# Side-chain edits in a minibinder against a YdhG-like domain-containing protein

The binder covered a surface of the YdhG-like domain-containing protein made of strands and their adjoining loops. Two of these loops each presented a tryptophan, and another presented a run of threonine, lysine, methionine and leucine. The 65-residue minibinder lay against this surface with two helices. All structures and binding outcomes described here were computed, and none was measured experimentally.

Target sequence: MEEMPMAEHLDADLAVLTPYLEKLGATPHRAQLITLLNWVHTTFPQLKARVAWNQPMFTDHDTFIIGFSTAKDHLNIALESHTLDSYRNAITAAGDKTTKMLWQVAFDAPINHKLLAEIIQYNMTTKQTMTTFWRP

Starting binder sequence: SREEKIKDADNMLIYITRMYKAISDSVANAEEDGYDDEAAKDDIDLLIFFMKDYVKLKKEIEALA

Each trial made one edit to the working design, the best variant up to that point, and was compared with it.

## Helix 1 at the target's C-terminal loop

The first trial, N11W in helix 1, gave a predicted loss in binding. Binder N11 had rested on target T132 and W134 and hydrogen-bonded to the backbone of F133 and W134. The tryptophan lay against target W53 and F133 instead, bonding to W134 through its own backbone. Its bulk may have suited this loop less well than a small amide did.

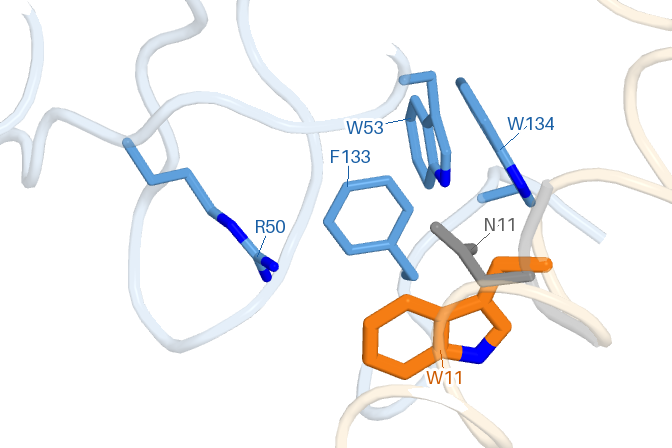
N11W with target R50, W53, F133 and W134, the old binder laid onto the new pose; in close-ups the old side chain is gray, the new one orange and target residues blue. Throughout, dashed lines are the polar contacts of just the one model drawn; only those that persist from model to model count as bonds in the text.

N11D also produced a predicted loss. The aspartate only grazed target T132, F133 and W134, and the hydrogen bonds to their backbone disappeared. Aspartate matches asparagine in size but carries a charge and lacks the amide's hydrogen-bond donor, which probably made it a poorer partner for the loop. N11 was retained.

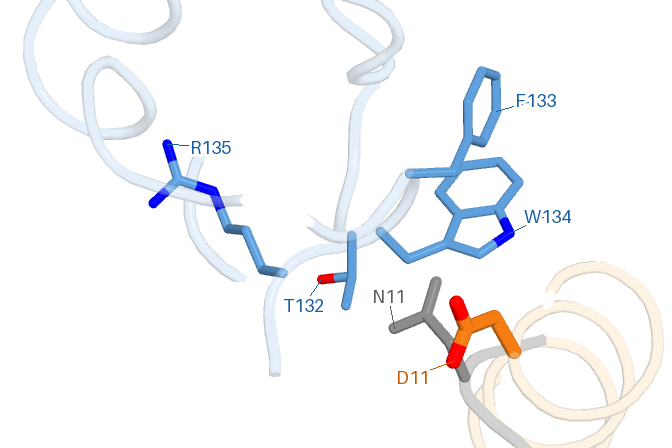
N11D beside target T132, F133, W134 and R135.

## Helix 2 at the strands and the target's T99–L102 loop

L46Y, in helix 2, brought a predicted gain and entered the working design. The leucine had made only glancing contact with target W53, Q55, A78, M101 and L102. Tyrosine settled against L102 and hydrogen-bonded to Q55, suggesting that the longer side chain filled space left open by leucine. The gain came even though binder D42 lost its hydrogen bonds to target H74 and N76.

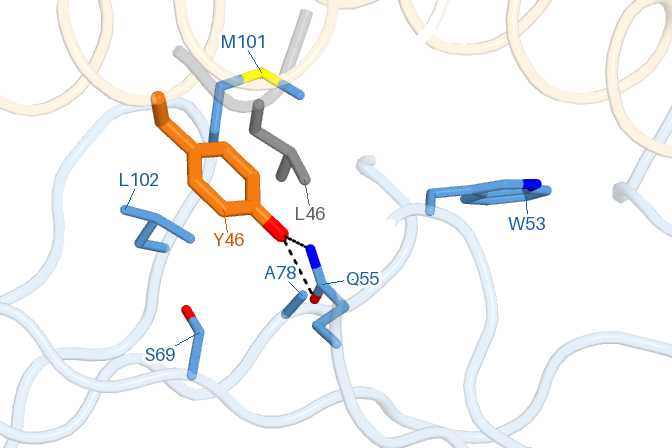
L46Y among target W53, Q55, S69, A78, M101 and L102.

One turn away, D43H caused a large predicted loss. Binder D43 had nestled against the target loop, hydrogen-bonding to T99 and to the backbone of K100 and M101. Histidine made none of these bonds and leaned on target L102, while binder S26 and A39 lost their contacts with the loop. A carboxylate readily accepts hydrogen bonds from backbone NH groups, so the aspartate had probably anchored this region.

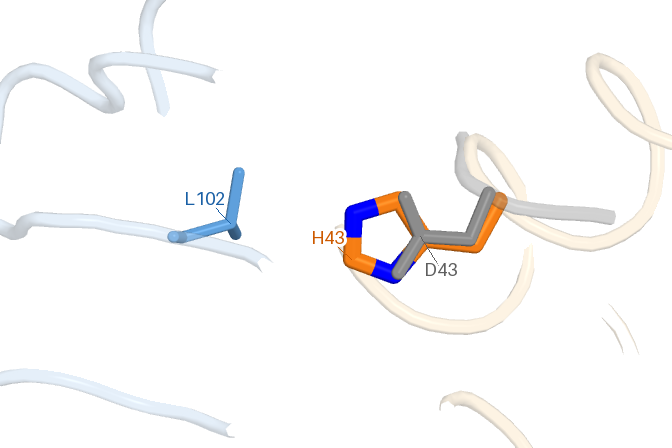
D43H with target L102, the old binder laid onto the new pose.

With D43M, the result was a predicted loss. Methionine lay against target T99, M101 and L102 but made none of the aspartate's hydrogen bonds. Nonpolar contact apparently could not replace them, even with new salt bridges from binder K7 and R18 to target D62 and E80, respectively.

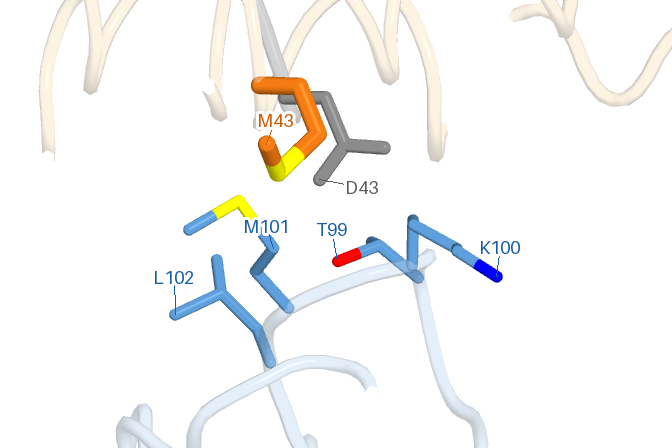
D43M beside target T99, K100, M101 and L102.

## Around target W53 and Q55

M12L, in helix 1, yielded a predicted gain and was carried forward. Both side chains rested on target W53, but after the edit the backbone of binder D8 hydrogen-bonded to that tryptophan, and binder F49 reached target Q55. Leucine is shorter and less flexible than methionine and may have seated the helix more snugly against the indole ring.

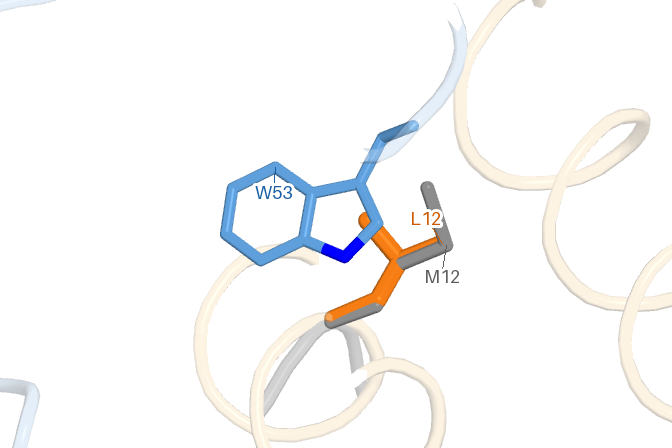
M12L next to target W53.

F50I, in helix 2, left predicted binding about the same, and F50 was kept. The phenylalanine had contacted target W53 and Q55, whereas isoleucine merely brushed Q55. The ring thus seemed dispensable, although a new contact between binder Y35 and target K100 may have offset its removal.

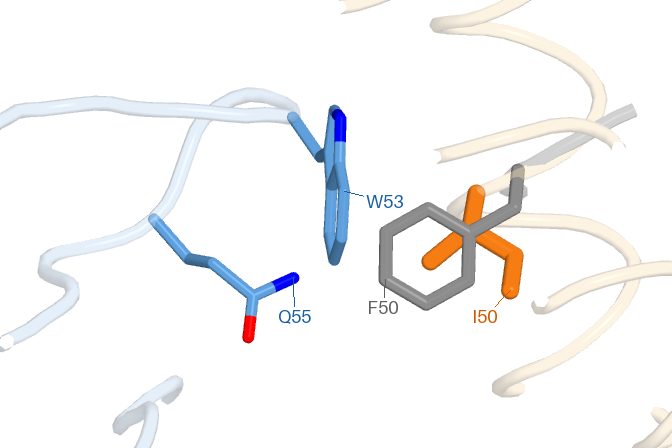
F50I with target W53 and Q55.

Y46M made no appreciable difference to predicted binding, so the tyrosine stayed. Methionine gave up the hydrogen bond to target Q55 but still lay against L102, and binder D53 gained a hydrogen bond to target N54. This suggested that reaching L102 mattered more than bonding to Q55.

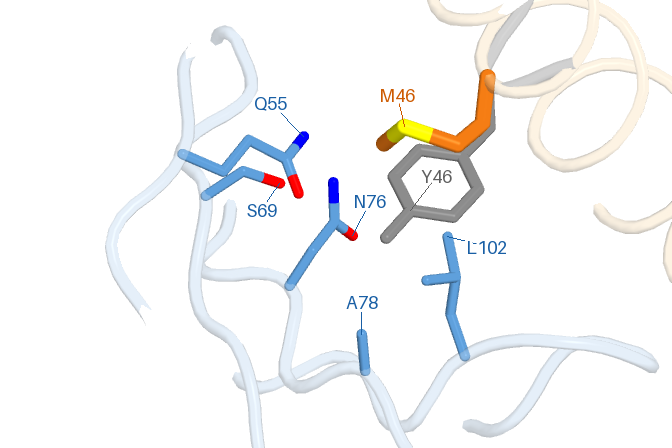
Y46M among target Q55, S69, N76, A78 and L102.

## The target's C-terminal loop and L102 patch

In helix 1, N11V led to a large predicted loss. In the working design, binder N11 now rested on target F133 and W134 and bonded to W134 through its own backbone. Valine kept these contacts and added target W53, but binder D8 and Y15 lost their interactions with that tryptophan. A β-branched side chain, which helices accommodate poorly, may have disturbed its neighbours, though the contacts did not fully explain the size of the loss.

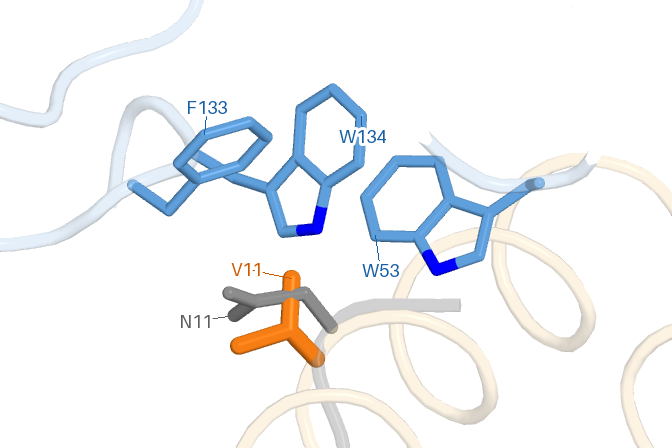
N11V beside target W53, F133 and W134.

Predicted binding was essentially unchanged by Y46F, which was not adopted. Lacking the hydroxyl, the ring made no bond to target Q55 and sat against M101 and L102. Tyrosine, methionine and phenylalanine all made firm contact with L102 where the original leucine had not, making that contact the likeliest source of the earlier gain.

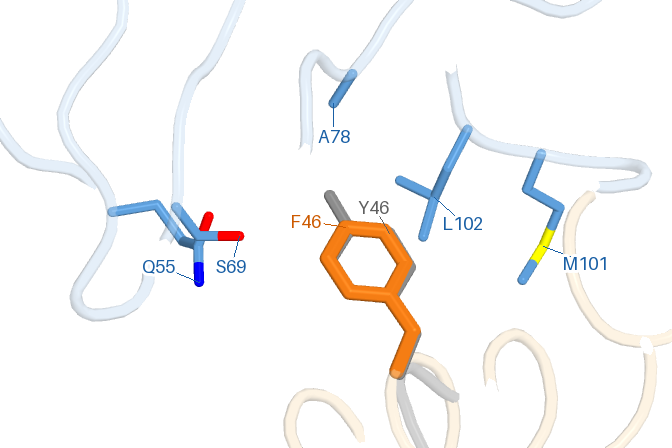
Y46F among target Q55, S69, A78, M101 and L102.

I14W, in helix 1, resulted in a predicted loss. Old and new side chains both lay on target W134, so the larger ring found no additional partner. Meanwhile, binder Y15 exchanged its contact with target W53 for one with M101, and binder F49 left target Q55. The added bulk may have unsettled the surrounding packing.

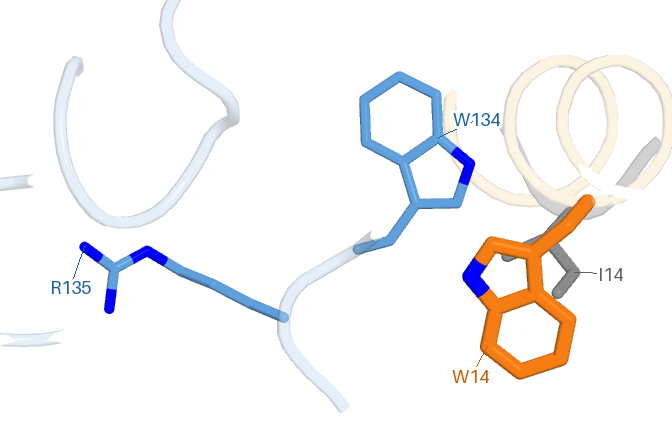
I14W next to target W134 and R135.

A predicted loss also followed the charge reversal R18E, one turn farther along. The arginine had hydrogen-bonded to the backbone of target R135, whereas glutamate made no lasting contact with the target. Being shorter and unable to donate a hydrogen bond, it probably had no way to engage that backbone, and nearby target E80 may have repelled it.

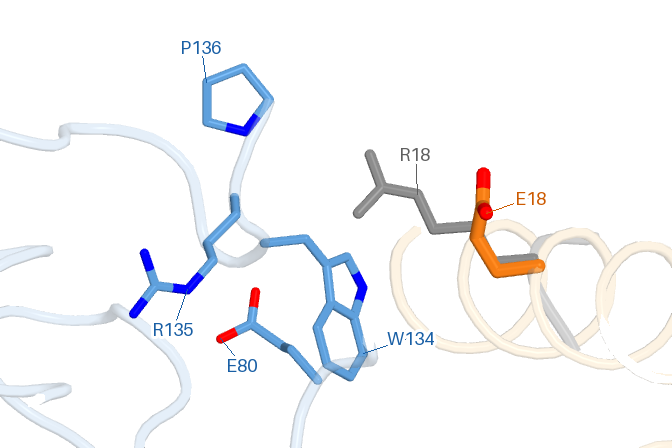
R18E with target E80, W134, R135 and P136.

## Both helices along target R50–N54

D53F, in helix 2, produced a predicted gain and joined the working design. By this stage the binder's aspartate had simply rested against target W53, without a hydrogen bond. Phenylalanine contacted both W53 and N54 of the target, and an aromatic ring was probably a better neighbour for the indole than a charged group. Elsewhere, binder I23 and Y35 came into contact with target M101 and K100, respectively.

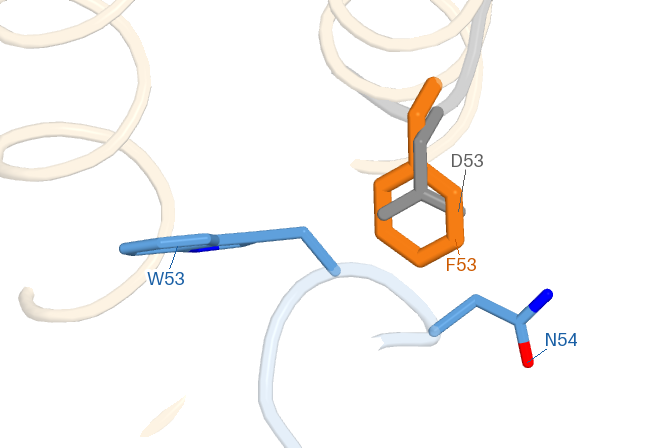
Binder D53F beside target W53 and N54.

D8L, early in helix 1, gave a large predicted loss. The aspartate had formed a salt bridge with target R50 and bonded through its backbone to target W53. Leucine did neither and lay on target W134, while binder L12 lost its contact with W53. The charge pair had probably held this end of the helix in position.

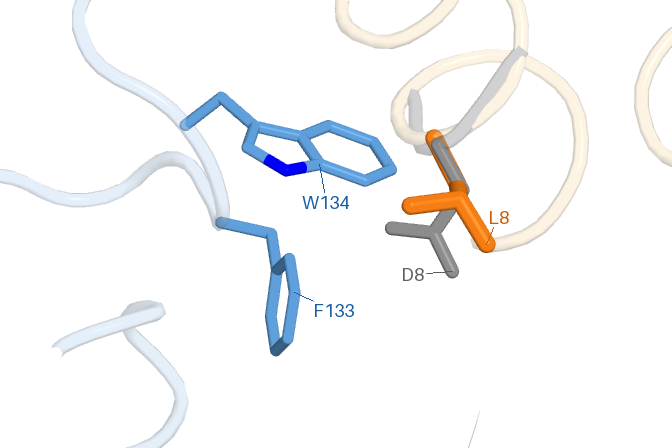
D8L with target F133 and W134, the old binder laid onto the new pose.

## The target's T99–L102 loop and the two tryptophans

For D43E, the outcome was a predicted loss. Glutamate preserved the hydrogen bonds to target T99 and the backbone of K100 and M101, but it leaned on T99 and L102 where aspartate had leaned on K100 and M101. Binder I23 and S26 also lost touch with the loop. The extra methylene apparently altered the fit, so length seemed to matter as well as charge.

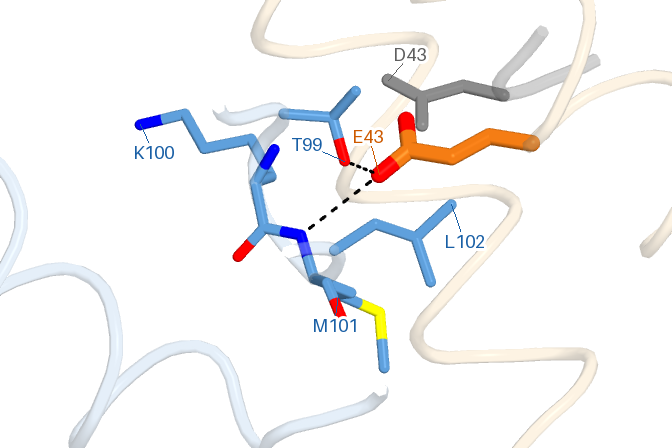
D43E beside target T99, K100, M101 and L102.

I14L was about neutral for predicted binding, and I14 remained. Leucine sat on target W134 as isoleucine had, and no other contact changed. Taken with I14W, this suggested that the position suited a medium-sized aliphatic side chain, whatever its branching.

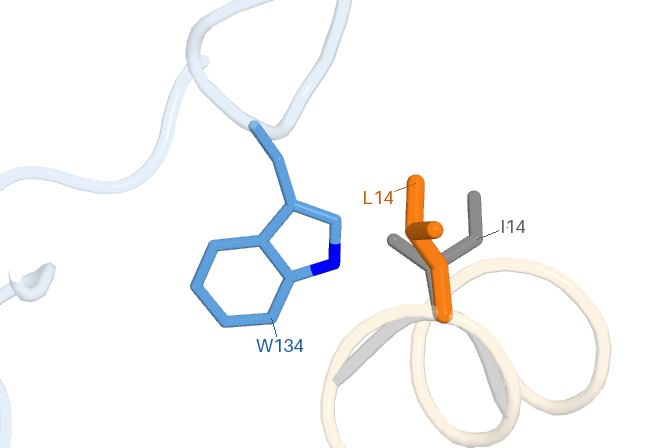
I14L next to target W134.

L12F came out as a predicted loss. Phenylalanine still contacted target W53, but binder F50 no longer did. Since F50I had given up that same contact at no evident cost, the contacts alone did not explain the result. The ring may simply have fitted beside the tryptophan less well than the more compact leucine.

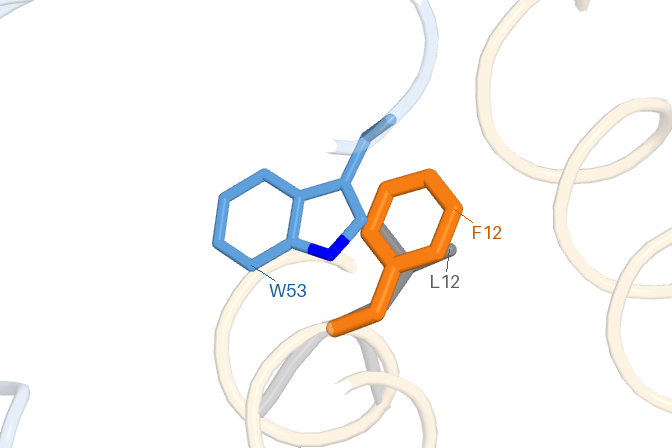
L12F next to target W53.

A large predicted loss accompanied D43L. Leucine resembles aspartate in shape, yet it only skimmed target T99 and L102 and made none of the hydrogen bonds to the loop. Binder I23 and S26 again lost their contacts there. All four replacements fared worse than aspartate, consistent with a site that favored a short carboxylate.

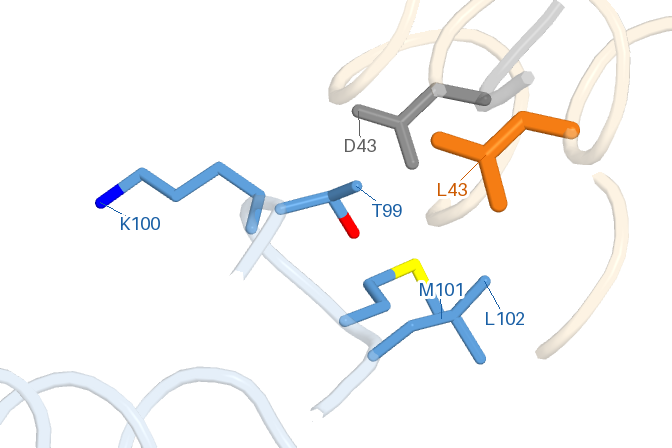
D43L with target T99, K100, M101 and L102.

D8Y caused a large predicted loss as well. Tyrosine lay against target W53 and F133, but the salt bridge to R50 and the backbone hydrogen bond to W53 were gone. Binder N11 rearranged its contacts as it had with D8L, and binder I14 left target W134. Neither aliphatic nor aromatic contact appeared to make up for the missing charge pair.

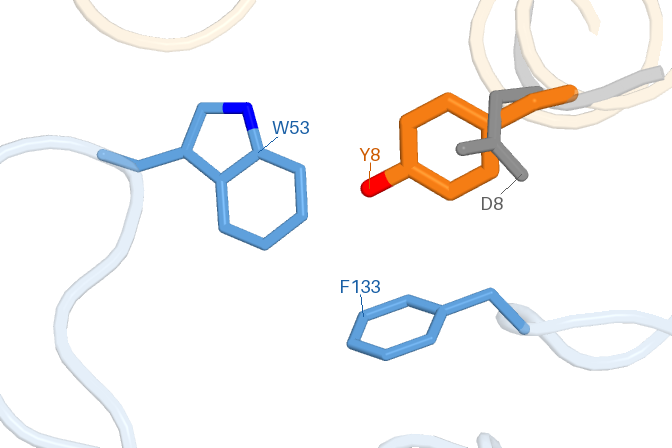
D8Y with target W53 and F133, the old binder laid onto the new pose.

## The whole interface

The best design overall carried M12L, L46Y and D53F. It showed a large predicted gain over the starting design, and its interface was modelled with confidence.

Final binder sequence: SREEKIKDADNLLIYITRMYKAISDSVANAEEDGYDDEAAKDDIDYLIFFMKFYVKLKKEIEALA

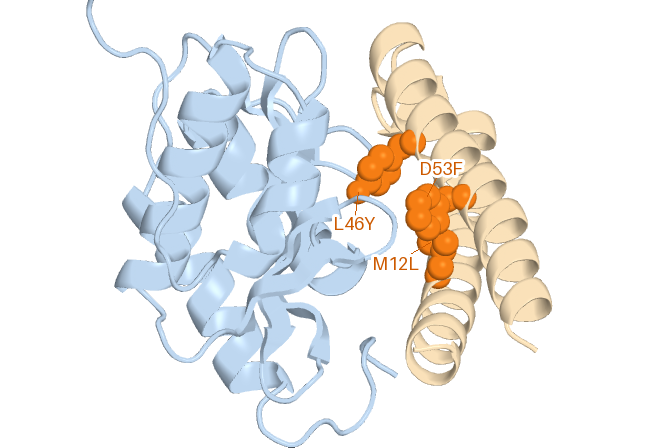
The whole final complex, with the target in pale blue, the binder in pale orange and side chains that differ from the start as orange spheres.

The predictions favored a binder with two aspartate anchors: D8, paired with target R50, and D43, hydrogen-bonded to target T99 and the backbone of K100 and M101. Along the target's C-terminal loop, they favored a small neutral amide at binder position 11 and arginine over glutamate at 18.

Around these polar contacts, they favored hydrophobic side chains of suitable size. Target W53 was best served by leucine at binder position 12 and phenylalanine at 53, while position 50 accepted phenylalanine or isoleucine. Position 46 called for a side chain that reached target L102, whether tyrosine, phenylalanine or methionine, and position 14 for isoleucine or leucine against target W134. The changes to avoid, according to the predictions, were replacing either aspartate (even with glutamate at 43), putting tryptophan, aspartate or valine at 11, reversing the charge at 18, and placing bulky rings at 12 or 14.